Reading an antibody interface with a glyoxalase family protein, one mutation at a time

The starting design is an antibody Fv that sits across a helix and the following loop of its target, a glyoxalase/bleomycin resistance/dioxygenase family protein from Zooshikella. The structures and changes in binding described here are all predictions, not measurements.

Target: MNQPDFSLHHVALTCRNLEKQQQFYEKLGFNLQRRYSDAHCSIIHMLLGSFCLEMFVFTESASPILEPKPLAQHLKQPGWQHIALKVSDLLAAREWFINEHGLIPSEIQQGRTGIQYFFIQDPEENYVEIIQA

Starting design: VH: DVQLQESGPSLVKPSQTLSLTCSVTGDPSKVPAASWIRKFPGNRLEYMGYVLPNGKSGYNPSLKSRISITRDTSKNQYYLDLNSVTTEDTATYYCANLALYYWGQGTLVTVSA VL: DIVLTQSPATLSVTPGNSVSLSCRASQSIIQELHWYQQKSHESPRLLIKFASRSLSGIPSRFSGSGSGTDFTLSINSVETEDFGMYFCQQNYKKLFTFGGGTKLEIK

Structure prediction before any mutation:
């Protein structure tokens, strides 16, 4: 029996403010591909190359706002952690975030696998890793 | 194009609060966050601190408790308050964007009795 | 805090000669070291980013090198308009800092 023809489609997150999330990811080069709304939720699909980010907002906000954990504590929690975006020039990318988003990314570090990286947070305080392979 | 312009008093008495305004004109989107820097008479530069779009600030520990950096997005302005000044705070004060690409022309503030 | 130590404090040079200015960081800042020029009555001007990357419009006689903790700004064939203060600056850590400066003056 042949293995099914799997391929990547999307990763999803739930948001409180879809417009802020859309604006943030548009600055990273994501393009809005699809949107949907009904009485219960709104959904957008944003594409960067073949990578699709699906974002939801629900009419009924179910969870209280939790304070973000420092990255080190966050990484120790089991579950999906973060997405990673690749750039060709990590130094320039880090400065670009400072200039264009007015934020201060984490320090550039070398990971245990030899990949250099830094982290940012989106408007919902999700961690996004920026790497140079 | 973007321009930054410092304004405020040129003379402040010791123990008073030094208050400066940075006005951003041209393309304010190039200054989503701002820094304050000062140059002492001996030509030494000191990074004073910053304010981010979310309102969070970071300050040089040597100025801790005496400094406040704030913003008013509706006016495209950033503010520096330095409390309890002494003659050692006499300097030229600059505002800049966070990454220090765009600088104001600077304003000399003399602290003297 | 990351301390940047510049040397020498003053460098006297005859126009046409070449010079090197040093900046040493108290800990590794990888290549997150930037060089500024400040002439009398002017705001600082960014020359070099990331230790070695010249900005557009900067004369080719300016070049930078180094990584980690030791950095150098070189000026090949100094011109009279190059006299003034030179500062290194780091933005590797949240609290950005400047070096103490090197004054470049005519001999």
């Amino acid at each position: 029996m042949n293995q099914p023809d799997f391929s990547l489609h999307h990763v999803a997150l739930t948001c409180r403010n879809l417009e802020k999330q859309q604006q943030f990811y548009e600055k990273l080069g994501f393009n809005l591909q699809r949107r949907y709304s009904d009485a219960h939720c709104s959904i957008i699909h944003m594409l960067l190359g073949s990578f699709c980010l699906e974002m939801f907002v629900f009419t009924e906000s179910a969870s209280p706002i939790l304070e973000p954990k420092p990255l080190a504590q966050h990484l120790k929690q089991p579950g999906w952690q973060h997405i990673a975006l690749k750039v060709s020039d990590l130094l320039a990318a880090r400065e670009w975030f400072i200039n264009e988003h007015g934020l201060i990314p984490s320090e550039i570090q070398q990971g245990r696998t030899g990949i250099q990286y830094f982290f940012i947070q989106d408007p919902e305080e999700n961690y996004v890793e920026i790497i140079q392979a | 194009d973007v321009q930054l312009q410092e304004s405020g008093p040129s003379l402040v008495k010791p123990s008073q609060t030094l208050s400066l305004t940075c006005s951003v004109t041209g393309d304010p989107s190039k200054v989503p966050a701002a820094s304050w820097i000062r140059k002492f008479p001996g030509n030494r530069l000191e990074y004073m601190g910053y304010v981010l779009p979310n309102g969070k600030s970071g300050y040089n520990p040597s100025l801790k408790s005496r400094i406040s950096i704030t913003r008013d997005t509706s006016k495209n302005q950033y503010y520096l308050d330095l409390n309890s000044v002494t003659t050692e705070d006499t300097a030229t004060y600059y505002c800049a964007n966070l990454a220090l690409y765009y600088w104001g022309q600077g304003t000399l503030v003399t602290v003297s009795a | 805090d990351i301390v940047l130590t510049q040397s020498p404090a003053t460098l006297s040079v005859t126009p046409g000669n070449s010079v090197s200015l040093s900046c040493r960081a108290s800990q590794s800042i990888i290549q997150e070291l930037h060089w500024y020029q400040q002439k009398s009555h002017e705001s600082p001007r960014l020359l070099i980013k990331f230790a070695s990357r010249s900005l557009s419009g900067i004369p080719s006689r300016f070049s930078g090198s180094g990584s980690g903790t030791d950095f150098t700004l070189s000026i090949n064939s100094v011109e009279t308009e190059d006299f003034g203060m030179y500062f290194c600056q780091q933005n590797y850590k949240k609290l950005f800092t400047f070096g103490g400066g090197t004054k470049l003056e005519i001999k």

Antibody residues carry H: or L: for the heavy or light chain and are numbered sequentially along each; unprefixed residues belong to the target. The light chain meets the helix at Leu91, Ala92, Arg94 and Glu95, and reaches the loop at Ile104, Glu107 and Ile108. The heavy chain covers Glu95, Ile98 and Asn99 on the helix, and Gly102 and Ile104 beyond it.

1. In CDR-L3, L:Tyr92 lies against Glu107 and hydrogen-bonds to the Ile108 backbone, while its own backbone bonds to Arg94. What does L:Y92S do? The candidate ties with the starting design in silico. Serine only grazes Arg94 and Glu107, but H:Lys56 gains a salt bridge to Glu125 and L:Glu32 settles against Arg94, which may offset the loss.

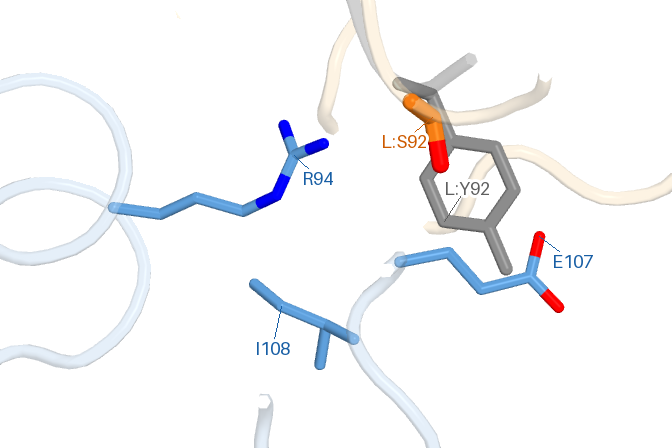
L:Y92S near Arg94, Glu107 and Ile108, with the old side chain in gray, the new one in orange and target residues in blue. Each close-up shows one of several predicted models, with close polar atoms joined by dashes; the discussion ignores those that don't recur across predictions.

2. Next door, L:Lys93 rests on Glu107 and forms a salt bridge with it. How does L:K93R compare? Predicted binding is essentially unchanged. Arginine keeps both interactions, so either positive side chain seems to serve.

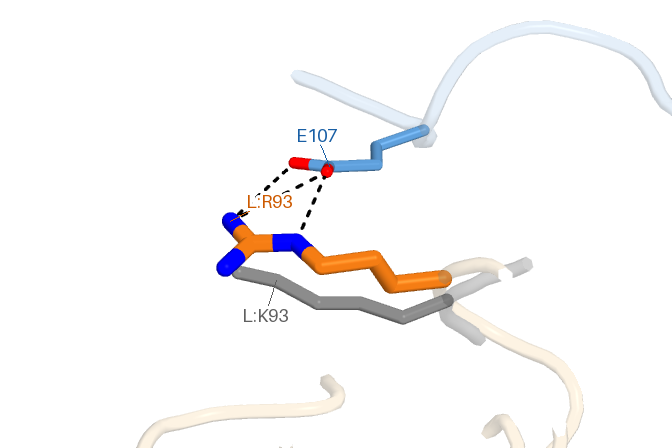
L:K93R beside Glu107.

3. H:Tyr50 in CDR-H2 presses against Ile104. What follows from H:Y50G? This candidate underperforms by a wide margin in silico. The complex can no longer be modelled reliably, so its contacts are unknown. Losing the ring plausibly uncovers Ile104, and glycine may also loosen the antibody's own structure.

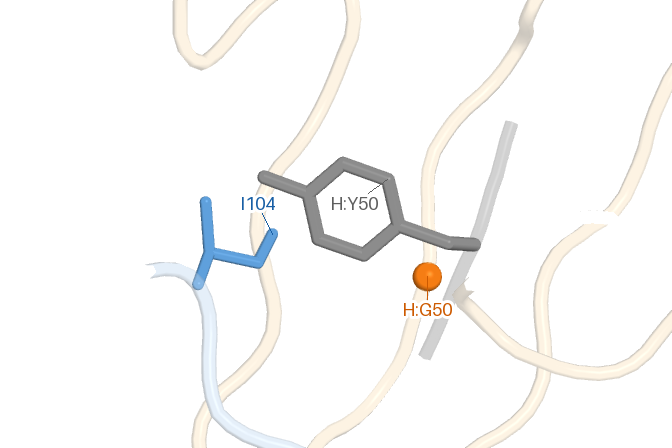
H:Y50G with Ile104.

4. L:Lys94 in CDR-L3 also touches Ile104. Does L:K94Y make a difference? The computed result is about level. Tyrosine takes over the contact, suggesting that a ring and lysine's carbon chain cover this surface about equally well.

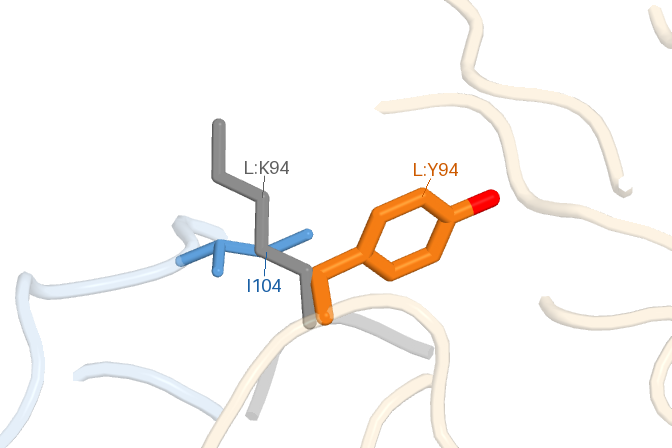
L:K94Y next to Ile104.

5. H:Leu52 in CDR-H2 just brushes Gly102. How does H:L52N fare? It matches the running best in silico. Asparagine skims Gly102 and Leu103, and L:Phe96 comes into contact with Ile104. So light a touch probably leaves little riding on polarity at H:52.

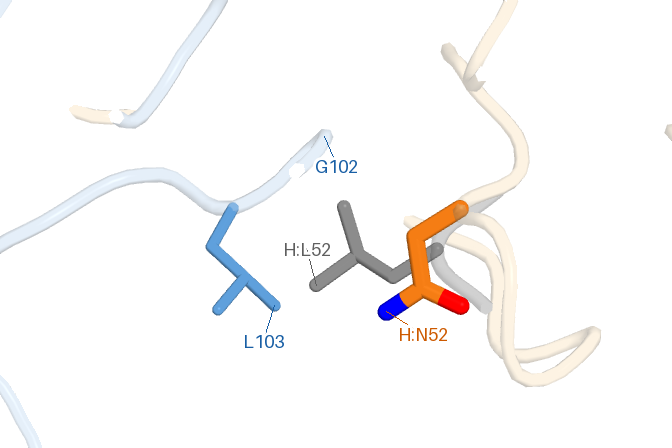
H:L52N near Gly102 and Leu103.

6. H:Asn97 in CDR-H3 hydrogen-bonds to Asn99 on the helix. What happens with H:N97D? The candidate underperforms in silico. Aspartate loses the bond and hardly reaches Asn99. Though similar in shape, it lacks the amide's hydrogen-bond donor and brings a charge that is costly to bury, either of which could explain the drop.

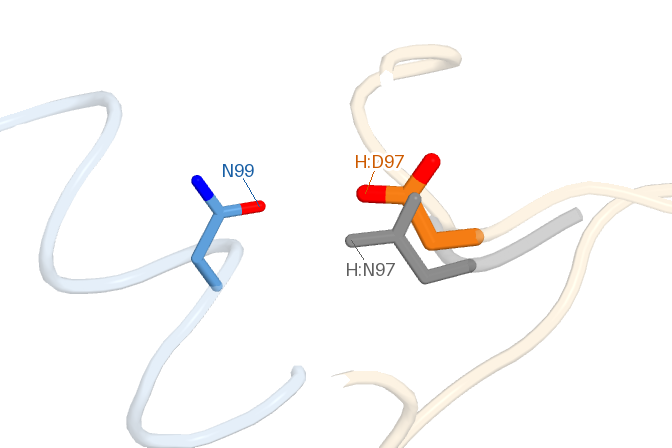
H:N97D beside Asn99.

7. L:Glu32 in CDR-L1 touches Leu91 and forms a salt bridge with Arg94. Where does L:E32L lead? It outperforms the starting design in silico and becomes the running best. Leucine keeps the Leu91 contact without the salt bridge, while H:Lys56 pairs with Glu125. A hydrophobic partner likely suits Leu91 better than a carboxylate does, enough to outweigh the lost charge pair.

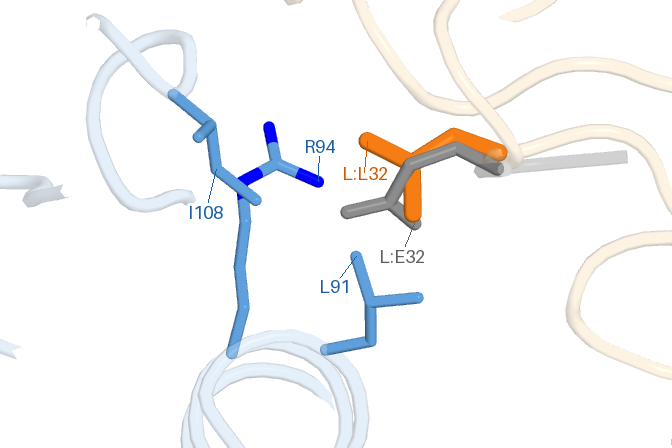
L:E32L among Leu91, Arg94 and Ile108.

8. With L:Leu32 in place, H:Leu52 lightly touches Gly102 and Leu103. What does H:L52N do in this setting? Again, predicted binding holds steady. Asparagine grazes Gly102, and L:Phe96 meets Ile104, while H:Pro32 leaves Gly102 and L:Lys93 loses its salt bridge to Glu107. These shifts appear to balance out.

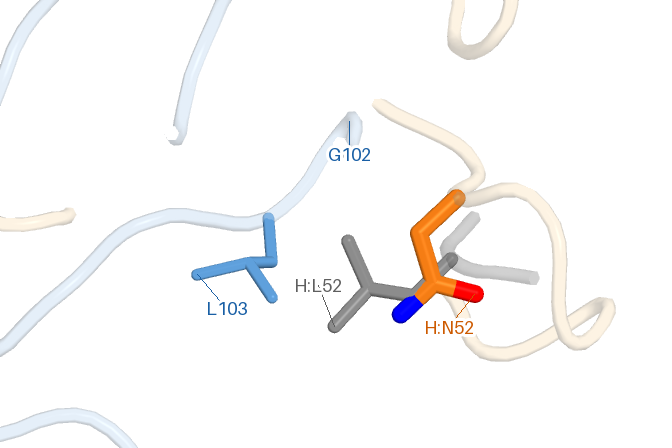
H:L52N with Gly102 and Leu103.

9. H:Tyr50 still lies against Ile104. How does H:Y50F turn out? The candidate is on a par with the running best in silico. Phenylalanine preserves the contact, and L:Gln31 picks up Leu91. Taken with the glycine result, this suggests that the ring matters and the hydroxyl is dispensable.

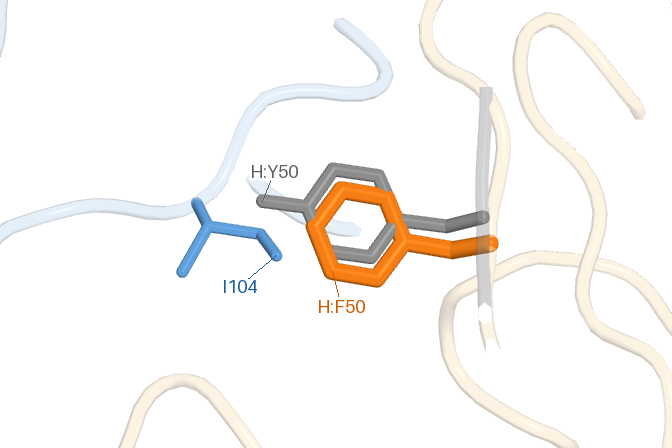
H:Y50F beside Ile104.

10. H:Leu98 in CDR-H3 nestles among Ile98, Gly102, Leu103 and Ile104. What comes of H:L98M? In silico, it underperforms the running best. Methionine retains Ile98 and Ile104 but lets go of Gly102 and Leu103. Both side chains are hydrophobic, so leucine's branched shape is probably the better fit where helix turns into loop.

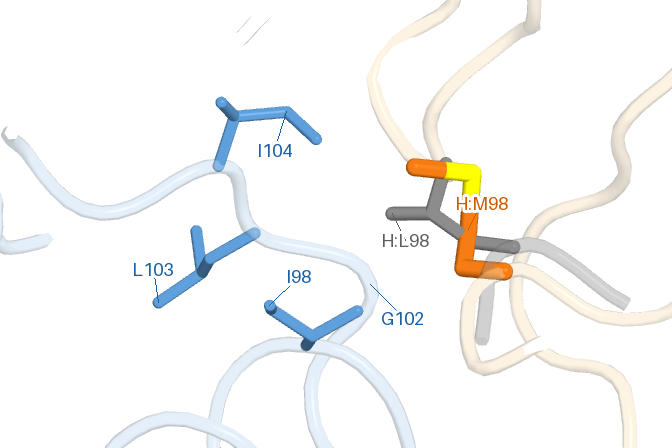
H:L98M among Ile98, Gly102, Leu103 and Ile104.

11. L:Phe96 in CDR-L3 has no lasting contact with the target in the running best. What does L:F96W change? This candidate outperforms it in silico, and the mutation is carried forward. Tryptophan reaches Ile98 and Ile104, and H:Leu52 now meets Ile104 too, although the salt bridge from L:Lys93 to Glu107 disappears. The larger ring seems to fill a gap over the hydrophobic patch.

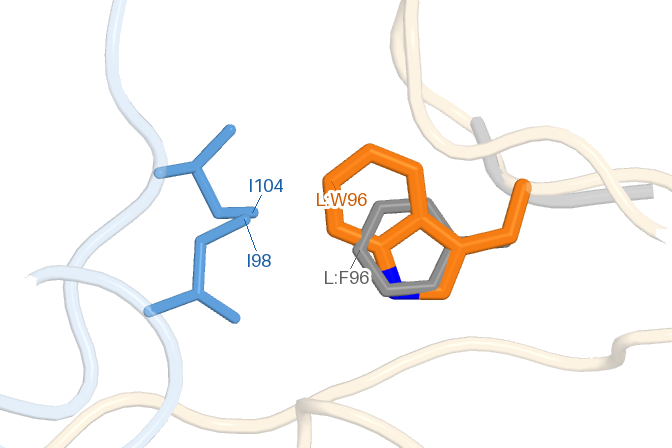
L:F96W with Ile98 and Ile104.

12. H:Asn54 in CDR-H2 makes no persistent target contact. Does H:N54S matter? The prediction scarcely moves. Serine also stays clear of the target, as might be expected of a small polar replacement outside the interface.

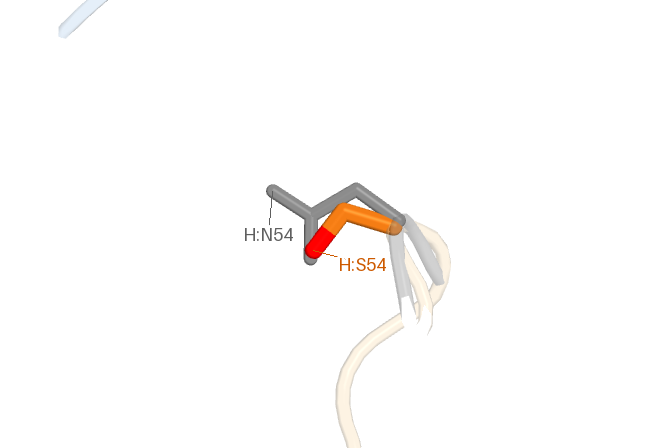
H:N54S, with no target residue near enough to be drawn.

13. H:Leu52 now leans on Ile104. What is the effect of H:L52M? The two designs perform alike in silico. Methionine keeps the contact, so this position appears less particular about shape than H:98.

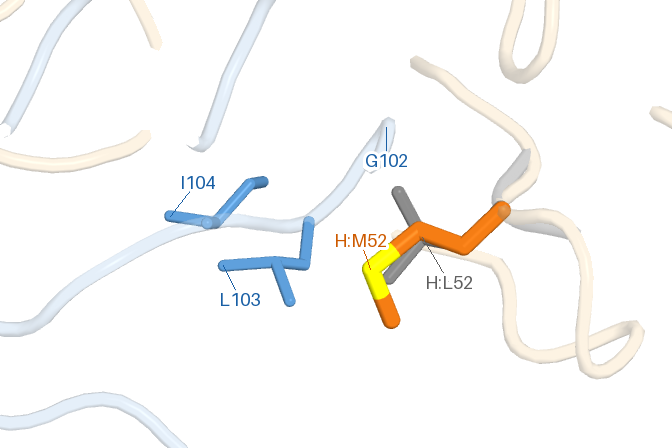
H:L52M near Gly102, Leu103 and Ile104.

14. L:Leu32 sits against Leu91. How does L:L32F compare? It underperforms in silico, even though phenylalanine touches Arg94 and Ile108 as well as Leu91. The added contacts do not explain the result; the rigid ring may crowd a space that leucine fits comfortably.

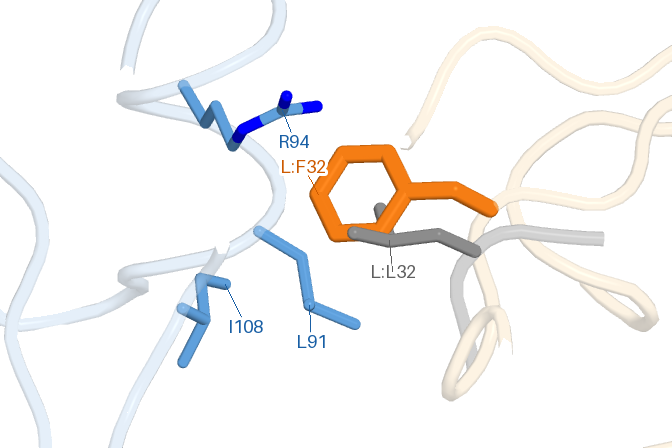
L:L32F among Leu91, Arg94 and Ile108.

15. H:Pro53 in CDR-H2 rests on Gly102. What happens with H:P53Y? The candidate outperforms the running best in silico and takes its place. Tyrosine spreads over His101, Gly102 and Leu103, and its backbone hydrogen-bonds to that of Gly102. H:Ala99 also gains contact with Ile98, and H:Tyr101 with Asn99. Unlike proline, tyrosine has a backbone NH to donate, and both this and its broad ring could contribute.

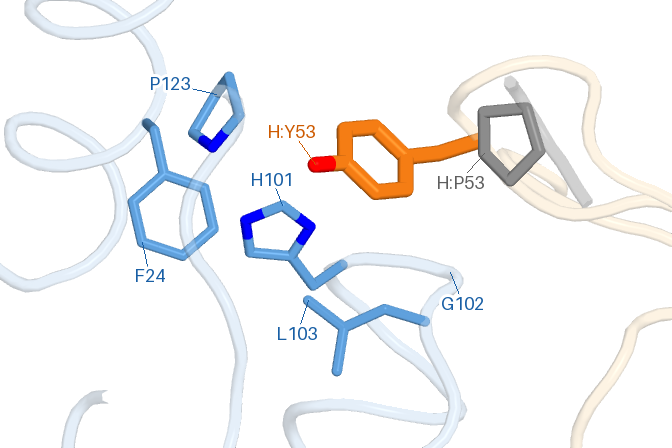
H:P53Y near His101, Gly102 and Leu103, with Phe24 and Pro123 also drawn.

16. H:Tyr53 now combines that backbone bond with its contacts to His101, Gly102 and Leu103. What does H:Y53G do? Set against the running best, it underperforms in silico. Glycine keeps the backbone bond but gives up the packing, and the contacts of H:Ala99 with Ile98 and H:Tyr101 with Asn99 go too. The bond alone evidently cannot match tyrosine, whose side chain likely helps seat the heavy chain.

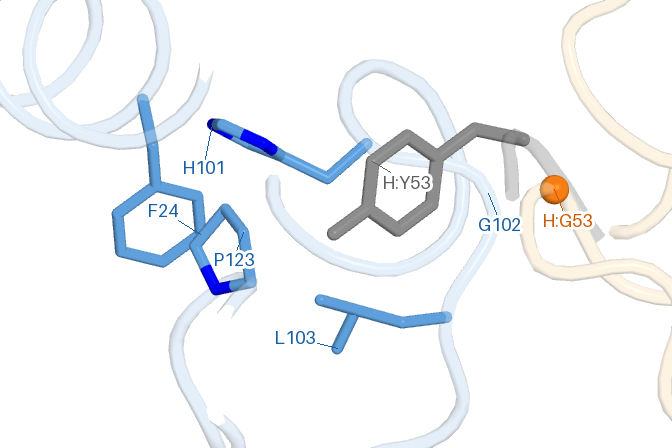
H:Y53G near His101, Gly102 and Leu103, with Phe24 and Pro123 also drawn.

The best design overall is candidate 15, carrying L:E32L/L:F96W/H:P53Y. It far outperforms the starting design in silico, and its interface is modelled with confidence.

Final design: VH: DVQLQESGPSLVKPSQTLSLTCSVTGDPSKVPAASWIRKFPGNRLEYMGYVLYNGKSGYNPSLKSRISITRDTSKNQYYLDLNSVTTEDTATYYCANLALYYWGQGTLVTVSA VL: DIVLTQSPATLSVTPGNSVSLSCRASQSIIQLLHWYQQKSHESPRLLIKFASRSLSGIPSRFSGSGSGTDFTLSINSVETEDFGMYFCQQNYKKLWTFGGGTKLEIK

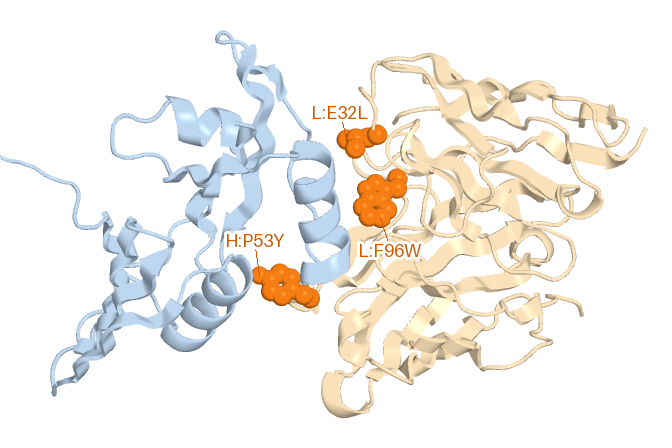
The whole final complex, with the target in pale blue, the antibody in pale orange and the side chains that differ from the start as orange spheres.

The predictions favor close-fitting hydrophobic cover for the target's Ile98 and Ile104: an aromatic ring at H:50, leucine at H:98 and tryptophan at L:96. They also favor tyrosine at H:53, against His101, Gly102 and Leu103, and leucine at L:32, against Leu91. Asn99 is better served by a neutral amide at H:97 than by aspartate.

Around this core, the final model has L:Lys49, L:Asn91 and H:Tyr101 engaging Glu95, L:Arg53 paired with Asp89, and H:Lys56 paired with Glu125, though none of these antibody residues is tested by mutation. H:52, H:54 and L:92 to L:94 tolerate the replacements tried, with no clear predicted gain.

The predictions argue against glycine at H:50 or H:53, aspartate at H:97, methionine at H:98, and glutamate or phenylalanine at L:32. On this target, they reward a side chain that suits its spot in both shape and polarity, and extra bulk helps only in some places.